Designing a minibinder against a PAS domain-containing protein from Rhodospirillales

How do you cover a greasy patch that is ringed with charges? That is the problem posed by our target, a PAS domain-containing protein from Rhodospirillales. At this site, leucines, a proline, a valine and a phenylalanine lie among arginines and acidic residues, which need either water or a polar partner.

Here is the target sequence, possibly one domain of the protein: MMSIRPEEFVHERLRELYGYWRGRCVGGRPMPRSALDPVDLAGLLPNLMFLEVPTDGSEIRFRLAGEEIEERYGRSLRGRRLSETFPMVRRRDTSHQWAEIVRDAKPKYRRGPMAFPEDRVFEAERLLLPLSEGERDVRYILGAVYYLPLPPAAFEAATIDGTLEG

And here is the starting minibinder, 83 residues long: MKEERRRRELRRLLYFLFKLLLLISDDPEILNKLFKELLSNIEIVTSPEEFLKAFRKLFKKFLRKDDDDDDDDDDDDDDEKKR

Here is the predicted structure of the unmutated complex.
């Protein structure tokens, strides 16, 4: 698996989000949920997502998603299970990072084409960050997605997947 | 109309703030309390920066969860303190 550095992010807001998270990590663990201040994230909110990883083993659920994300999904995501948001594409490559972030407790980054409902595809850049709570290394996932112009050749370009240092 | 534009801007602000509240809690009771307190302050505050500062104060108050700690603080002791 490739190691990705934040300097490789295209969108400045993703570097900002990573730096925010990284600066609040303690003891080699992901940033604790209690260190999150919503006002610090206000500028990112249209592209932000926040998900809960239930302690009972049930599926990851959206707590919120910004309007730029919901517009592309065509609906509100609040309260929906992760699988409900990707019914036809949940078996595609875009879903593996969700399992990996829970397992690895490390940030995951993806740039390239991303599929959405009704076979719509957008060039996008996504960062997923684990948040800890109590004894759980990953209790929430904080993330952001920024959409890019999709030139015809972008579908043929390699998808960039990476893990960042915690 | 100018008033119509202000109402639309106000609704967008309230929706934005509601989404910020979801970063704090998914509990309807907490969301209702925070939202009502934000509404009571919104007509006084005219700058986004002042409003976010007020929101941050409310958020920190509610983020201390047991935040009054009163219900988790050894129920007996709290009942005792009713003095």
């Amino acid at each position: 698996m490739m190691s990705i550095r934040p300097e490789e992010f295209v969108h400045e807001r993703l570097r900002e989000l990573y730096g925010y998270w990284r600066g609040r990590c303690v003891g080699g663990r992901p940033m604790p949920r209690s260190a999150l201040d919503p006002v610090d994230l206000a500028g990112l909110l249209p592209n932000l997502m926040f998900l809960e990883v239930p302690t009972d083993g049930s599926e990851i659920r959206f707590r919120l998603a910004g309007e730029e994300i919901e517009e592309r999904y065509g609906r509100s995501l609040r309260g929906r299970r992760l699988s409900e948001t990707f019914p036809m594409v949940r078996r595609r490559d875009t879903s593996h990072q969700w399992a990996e972030i829970v397992r690895d407790a490390k940030p995951k980054y993806r740039r390239g084409p991303m599929a959405f409902p009704e076979d719509r595809v957008f060039e996008a850049e996504r960062l997923l960050l684990p948040l800890s709570e109590g004894e759980r290394d990953v209790r929430y996932i904080l993330g952001a997605v920024y959409y890019l112009p999709l030139p015809p050749a972008a579908f043929e370009a390699a998808t960039i997947d990476g893990t960042l240092e915690g | 109309m100018k008033e119509e534009r202000r109402r639309r801007e106000l609704r967008r602000l309230l929706y934005f703030l509601f989404k910020l509240l979801l970063l704090i809690s998914d509990d309807p009771e907490i969301l209702n309390k925070l939202f009502k307190e934000l509404l009571s302050n919104i007509e006084i505050v005219t700058s986004p920066e002042e409003f976010l500062k007020a929101f941050r104060k409310l958020f920190k108050k509610f983020l201390r969860k047991d935040d009054d700690d009163d219900d988790d603080d050894d129920d007996d002791d709290d009942d005792e303190k009713k003095r």

Every structure and every effect on binding here is a prediction model's guess, presumably a sensible one, and none is measured.

At the start, the binder's first helix lays Phe16, Leu20 and Leu23 across the nonpolar patch. Its third helix covers target Pro38 and Val39 and pairs basic side chains with target Asp37 and Asp40. Each candidate is made from, and compared with, the best design so far, which we call the parent.

1. We begin with Phe16→Tyr/Phe55→Ser. Phe16, in the binder's first helix, rests on target Ala42 and Leu45, while Phe55, in the third, covers target Pro38 and Val39. Predicted binding is greatly improved, and this becomes the parent. Tyr16 keeps the same partners, whereas Ser55 only grazes target Val39, which binder Leu17 and Phe59 now reach. Binder Lys19 loses its hydrogen bond and salt bridge. Removing a bulky ring may let the helices settle better, but we cannot credit either mutation alone.

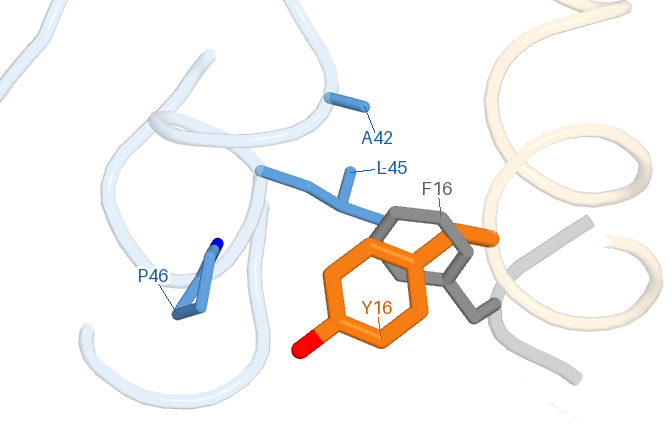
Phe16→Tyr beside target Ala42, Leu45 and Pro46, with the old side chain gray, the new one orange and the target's residues blue. The close-ups each come from a single predicted structure, whose polar contacts are dashed; the text counts only contacts that most of the models share.

2. Next comes Leu23→Met/Lys82→Asn. Leu23 sits against target Pro38, Phe50 and Leu64, and its backbone hydrogen-bonds to target Arg33; Lys82, in the fourth helix, has no lasting contact. The candidate ranks worse. Methionine adds target Leu36, Leu41 and Leu48, Asn82 stays free, and binder Asp26 switches its salt bridge from target Arg78 to Arg63. The flexible methionine may cost more to hold in place than its extra reach returns.

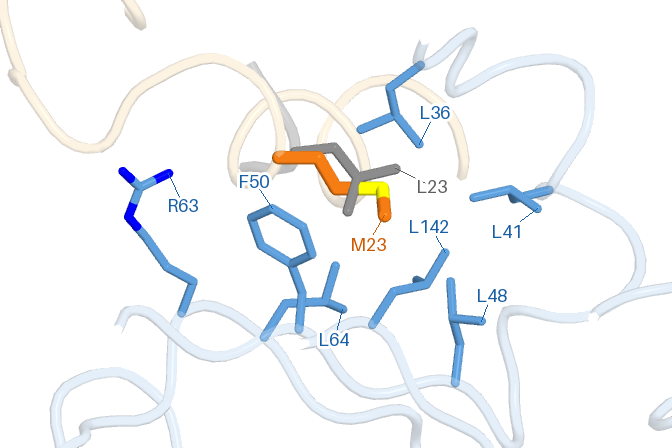
Leu23→Met among target Leu36, Leu41, Leu48, Phe50 and Leu64.

3. Lys19→Leu/Leu20→Ile changes neighbors in the first helix. Both touch target Leu45, and Leu20 also meets target Pro38 and Ala42. Computed binding drops sharply. The binder cannot be placed reliably on the target, so there are no contacts to explain the loss or separate the mutations.

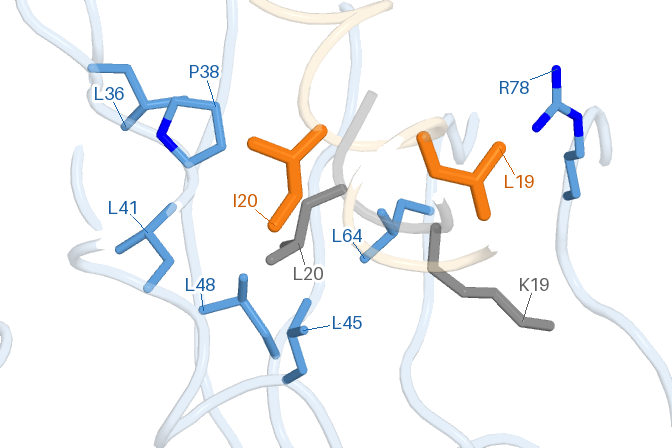
Lys19→Leu/Leu20→Ile near target Pro38, Leu41, Leu45 and Leu64.

4. Now take Leu63→Tyr, in the third helix, where the leucine lies against target Ser34 and Leu36. Predicted binding is essentially unchanged, so the parent stays. Tyrosine keeps target Ser34, while binder Leu23 picks up target Leu36. This edge of the interface seems to have room for a ring without rewarding it.

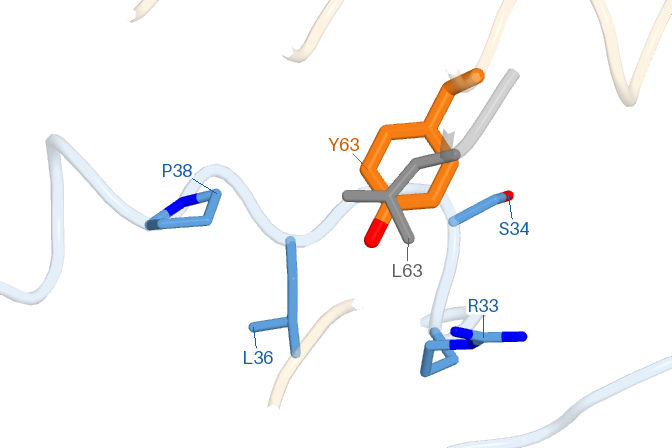
Leu63→Tyr beside target Arg33, Ser34, Leu36 and Pro38.

5. Tyr16→Ile replaces the ring that rests on target Ala42 and Leu45. The mutation is predicted to strengthen binding, and we carry it forward in the new parent. Isoleucine touches the same residues, so the contacts alone do not explain the gain. A compact aliphatic group may simply match that alanine and leucine better than a phenol does.

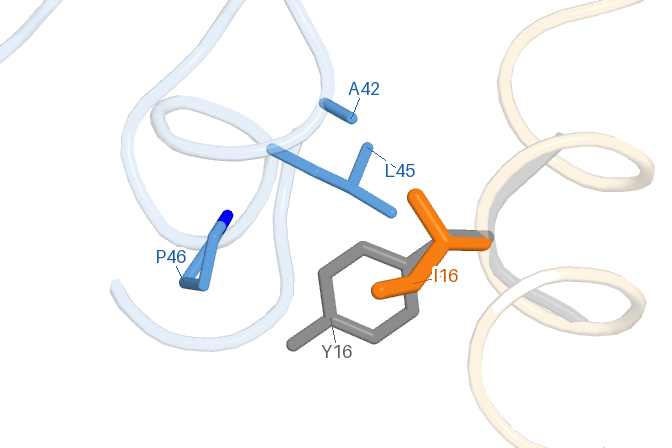
Tyr16→Ile beside target Ala42, Leu45 and Pro46.

6. Leu21→Ala trims a first-helix residue that has no stable contact with the target. The candidate ranks about level with the parent. Alanine makes no contact either, and although binder Leu17 lets go of target Val39, the larger side chain at position 21 appears dispensable.

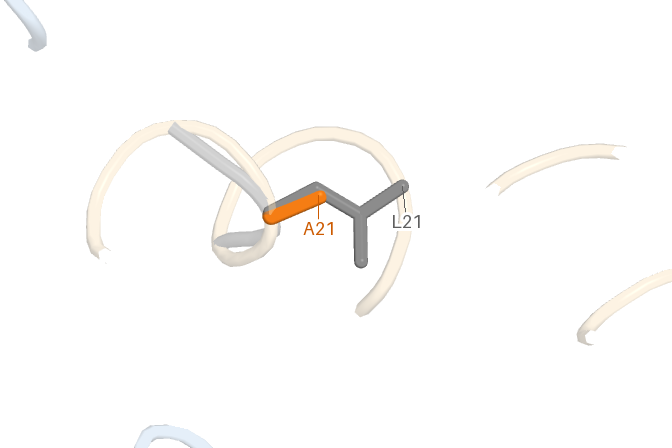
Leu21→Ala, with no target residue near enough to draw.

7. Here is Leu20→Ile by itself, at the leucine that spans target Pro38, Ala42 and Leu45. Predicted binding is greatly reduced. Isoleucine trades target Leu45 for Leu41, binder Leu17 loses target Val39, and binder Leu63 shifts from target Ser34 to Pro38. These side chains are isomers, so shape is the likely issue: branching next to the backbone may change how the helix sits. This mutation could also account for the result of candidate 3.

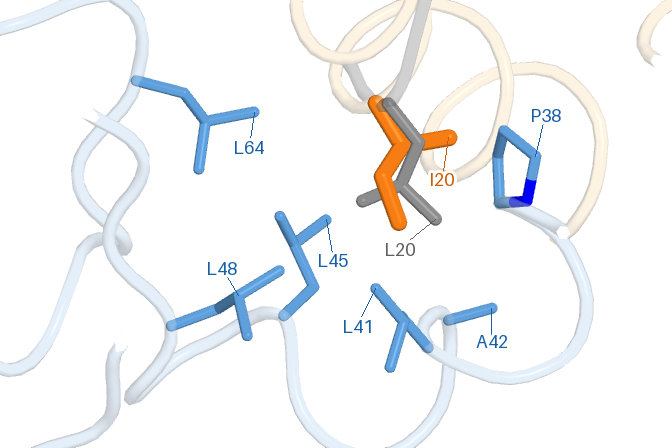
Leu20→Ile among target Pro38, Leu41, Ala42 and Leu45.

8. Consider Leu23→Met/Asp26→His. Leu23 contacts target Arg33, Pro38, Phe50 and Leu64. Asp26, in the following loop, leans on target Arg63 and forms a salt bridge with Arg78, but also lies near the target's acidic Glu52. This pair ranks far worse. Met23 reaches more target leucines but loses Pro38 and the hydrogen bond to Arg33. His26 hydrogen-bonds to target Arg63 and gives up the salt bridge. Those losses probably outweigh any relief of charge repulsion.

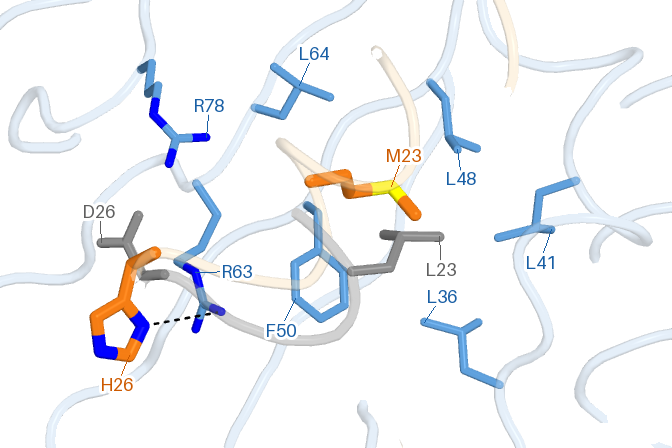
Leu23→Met/Asp26→His near target Phe50, Arg63, Leu64 and Arg78.

9. Asp74→Glu lengthens a side chain in the binder's acidic loop, where it has no regular partner on the target. Computed binding holds steady. Glutamate keeps the charge and likewise stays unengaged. Binder Asp26 is no longer close to target Glu52, with no evident benefit.

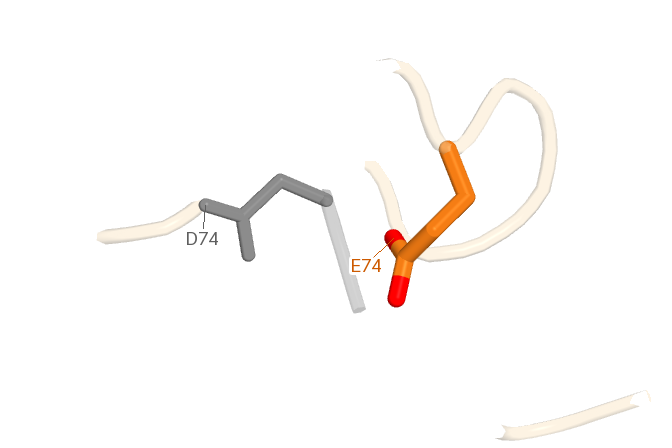
Asp74→Glu, with no target residue within drawing range.

10. In Lys19→Val/Leu63→Arg, the outgoing lysine touches target Leu45 and the outgoing leucine touches target Arg33, Ser34 and Leu36. The ranking hardly moves. Val19 still meets target Leu45, while Arg63 of the binder contacts target Ala35, hydrogen-bonds to the Leu36 backbone and forms a salt bridge with Asp37. Binder Leu23, however, loses target Arg33 and Pro38, so gains and losses may cancel.

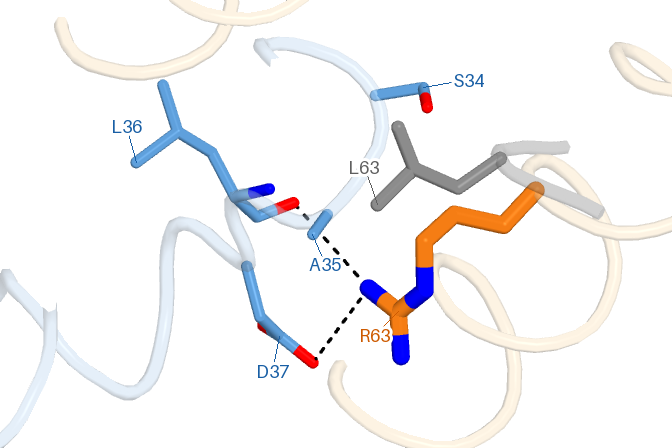
Leu63→Arg near target Ser34, Ala35, Leu36 and Asp37, with the old binder laid onto the new pose.

11. Asp67→Ser removes a third-helix charge that has no steady partner on the target. Predicted binding stays about the same. Serine finds no partner either, and binder Leu63 slips off target Arg33, a contact that apparently matters little.

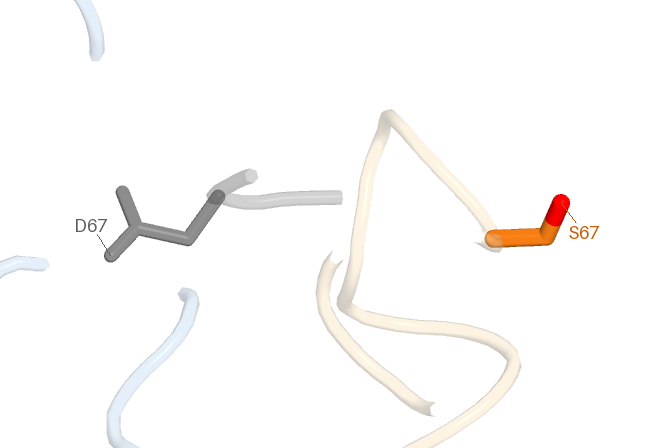
Asp67→Ser, with the old binder overlaid on the new pose and no target residue close enough to show.

12. Leu23→His/Phe59→Tyr alters both contacting helices. Leu23 nestles against target Pro38, Phe50 and Leu64, and Phe59 covers target Pro38 and Val39. The pair is predicted to diminish binding severely, and no trustworthy arrangement of the complex emerges. Burying polar groups against nonpolar surface is a plausible cause, though we cannot say which mutation is responsible.

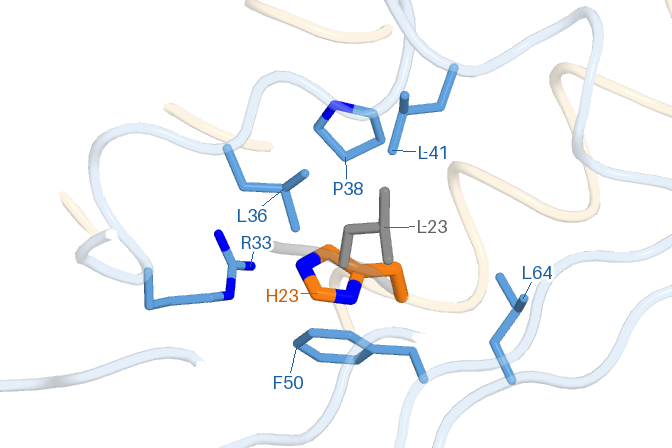
Leu23→His near target Arg33, Pro38, Phe50 and Leu64.

13. Asp70→Leu/Asp71→Ala replaces two loop aspartates, neither in lasting contact with the target. Computed binding is about where it was. The new side chains also stay unengaged, which suggests that added hydrophobicity does little without a surface to cover.

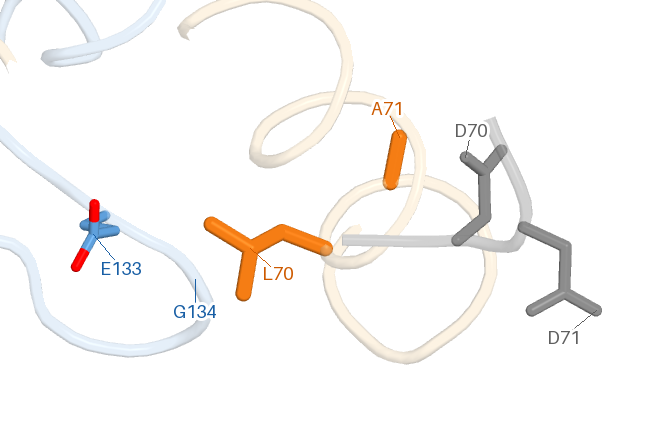
Asp70→Leu/Asp71→Ala with target Glu133 and Gly134, the old binder overlaid on the new pose.

14. Now we have Leu23→Met/Leu63→Phe. Leu23 lies on target Pro38, Phe50 and Leu64, and Leu63 on target Arg33, Ser34 and Leu36. Computed binding goes down. Met23 gains target Leu36, Leu41 and Leu48 but leaves Pro38, Phe63 loses target Leu36, and binder Leu22 comes off target Leu64. Methionine is the likelier cause, given how tolerant position 63 has been.

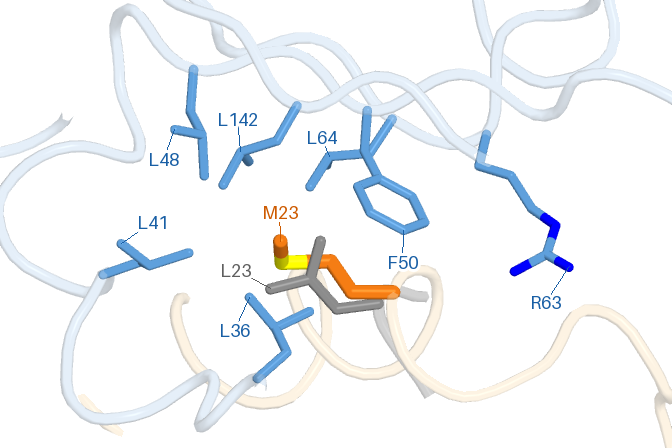
Leu23→Met beside target Leu36, Leu41, Leu48, Phe50 and Leu64.

15. Leu23→Met alone changes just the leucine that meets target Pro38, Phe50 and Leu64. It is predicted to weaken binding. Methionine keeps those partners and the backbone bond to target Arg33, and again reaches further leucines. But look at its neighbors: binder Leu17, Leu20 and Leu22 lose target Val39, Leu45 and Leu64, respectively. A new salt bridge from binder Asp26 to target Arg63 does not compensate. The longer, more flexible side chain seems to gain contacts at the expense of the overall fit.

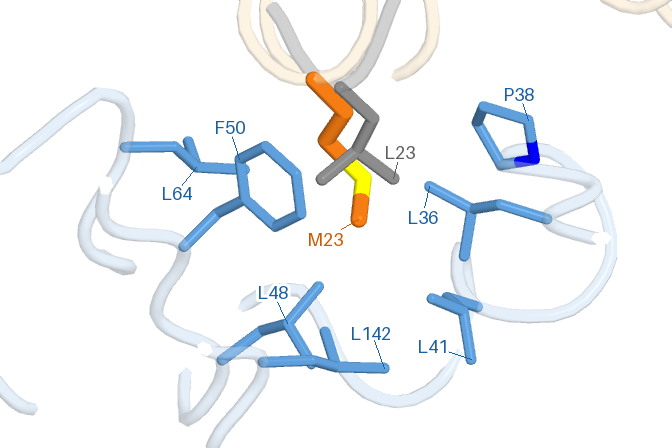
Leu23→Met among target Leu36, Pro38, Leu41, Leu48, Phe50 and Leu64.

16. Asp70→Leu changes a single loop aspartate that has no stable hold on the target. The candidate ranks alongside the parent. Leucine remains out of contact, and binder Asp26 again moves clear of target Glu52, suggesting that this repulsion is minor.

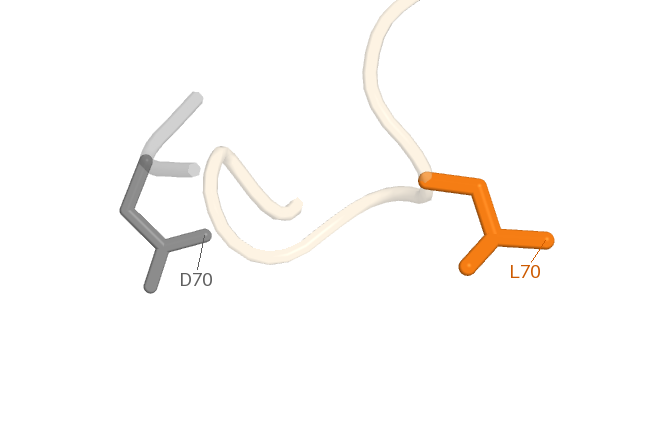
Asp70→Leu, with the old binder laid onto the new pose and no target residue near enough to draw.

17. Leu63→Tyr returns, now in the parent carrying Ile16, where the leucine touches target Arg33, Ser34 and Leu36. Predicted binding is effectively unchanged. Tyrosine keeps these partners and adds a hydrogen bond to target Arg33, perhaps merely replacing one that water would supply.

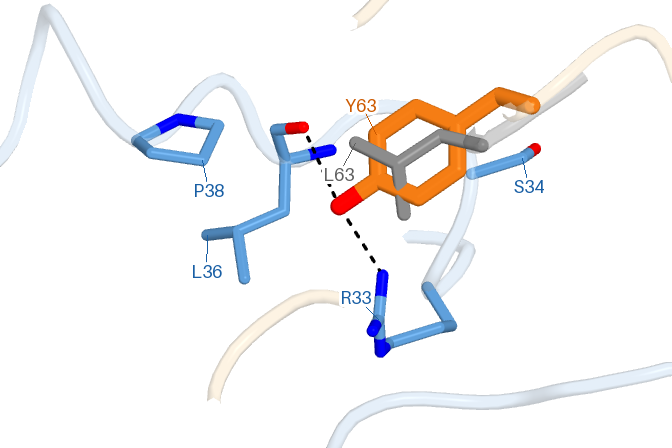
Leu63→Tyr next to target Arg33, Ser34, Leu36 and Pro38.

18. Leu17→Met/Ser55→Ile changes two residues around target Val39, which Leu17 presses against and Ser55 only brushes. Predicted binding falls steeply. Ile55 now sits on that valine, while Met17 and binder Phe59 lose it, and binder Ile16 loses target Ala42. New contacts from binder Phe18 and Lys19 do not make up the difference. Bulk at position 55 may displace its neighbors, which would fit candidate 1, although neither candidate isolates that position.

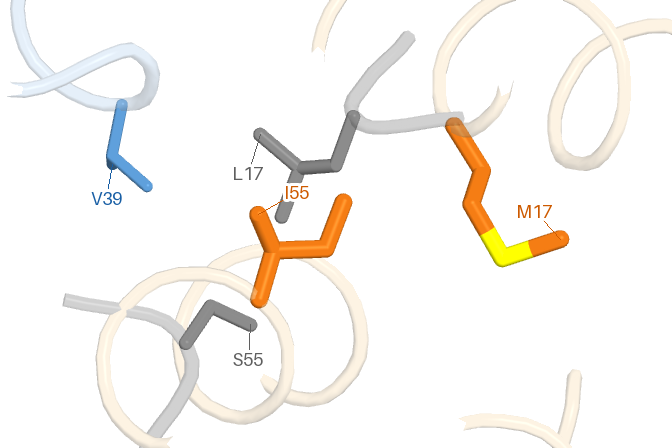
Leu17→Met/Ser55→Ile around target Val39.

The best design overall is candidate 5, which carries Phe16→Ile/Phe55→Ser relative to the start. It ranks far better than the starting design, and its interface is predicted with confidence.

Its sequence is: MKEERRRRELRRLLYILFKLLLLISDDPEILNKLFKELLSNIEIVTSPEEFLKASRKLFKKFLRKDDDDDDDDDDDDDDEKKR

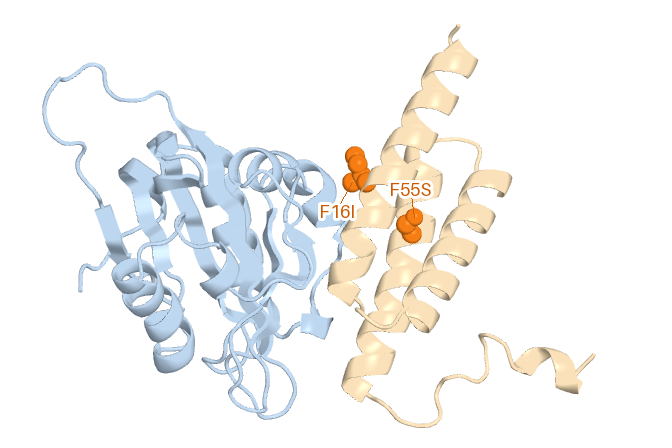
The whole final complex, with the target pale blue, the binder pale orange and the side chains that differ from the start as orange spheres.

So what does this target want from a binder? The predictions favor an aliphatic face on the first helix: isoleucine at 16 against target Ala42 and Leu45, leucine at 20 across target Pro38, Ala42 and Leu45, and leucine at 23 against target Pro38, Phe50 and Leu64. In the best design, binder Leu17, Leu52 and Phe59 surround target Val39, with a small serine at 55 apparently leaving them room. Around this core, the backbone of binder residues 22 to 25 hydrogen-bonds to target Arg33 and Arg63, binder Asp26 pairs with target Arg78, and binder Arg56 pairs with target Asp37 and Asp40.

The predictions disfavor isoleucine at 20 and methionine at 23. From paired mutations only, they also caution against bulk at 55, polar groups at 23 or 59, and losing the acid at 26. The changes tried at 21, 63, 67 and in the acidic loop make little difference. Above all, they favor nonpolar side chains whose shape fits the central patch without unseating their neighbors.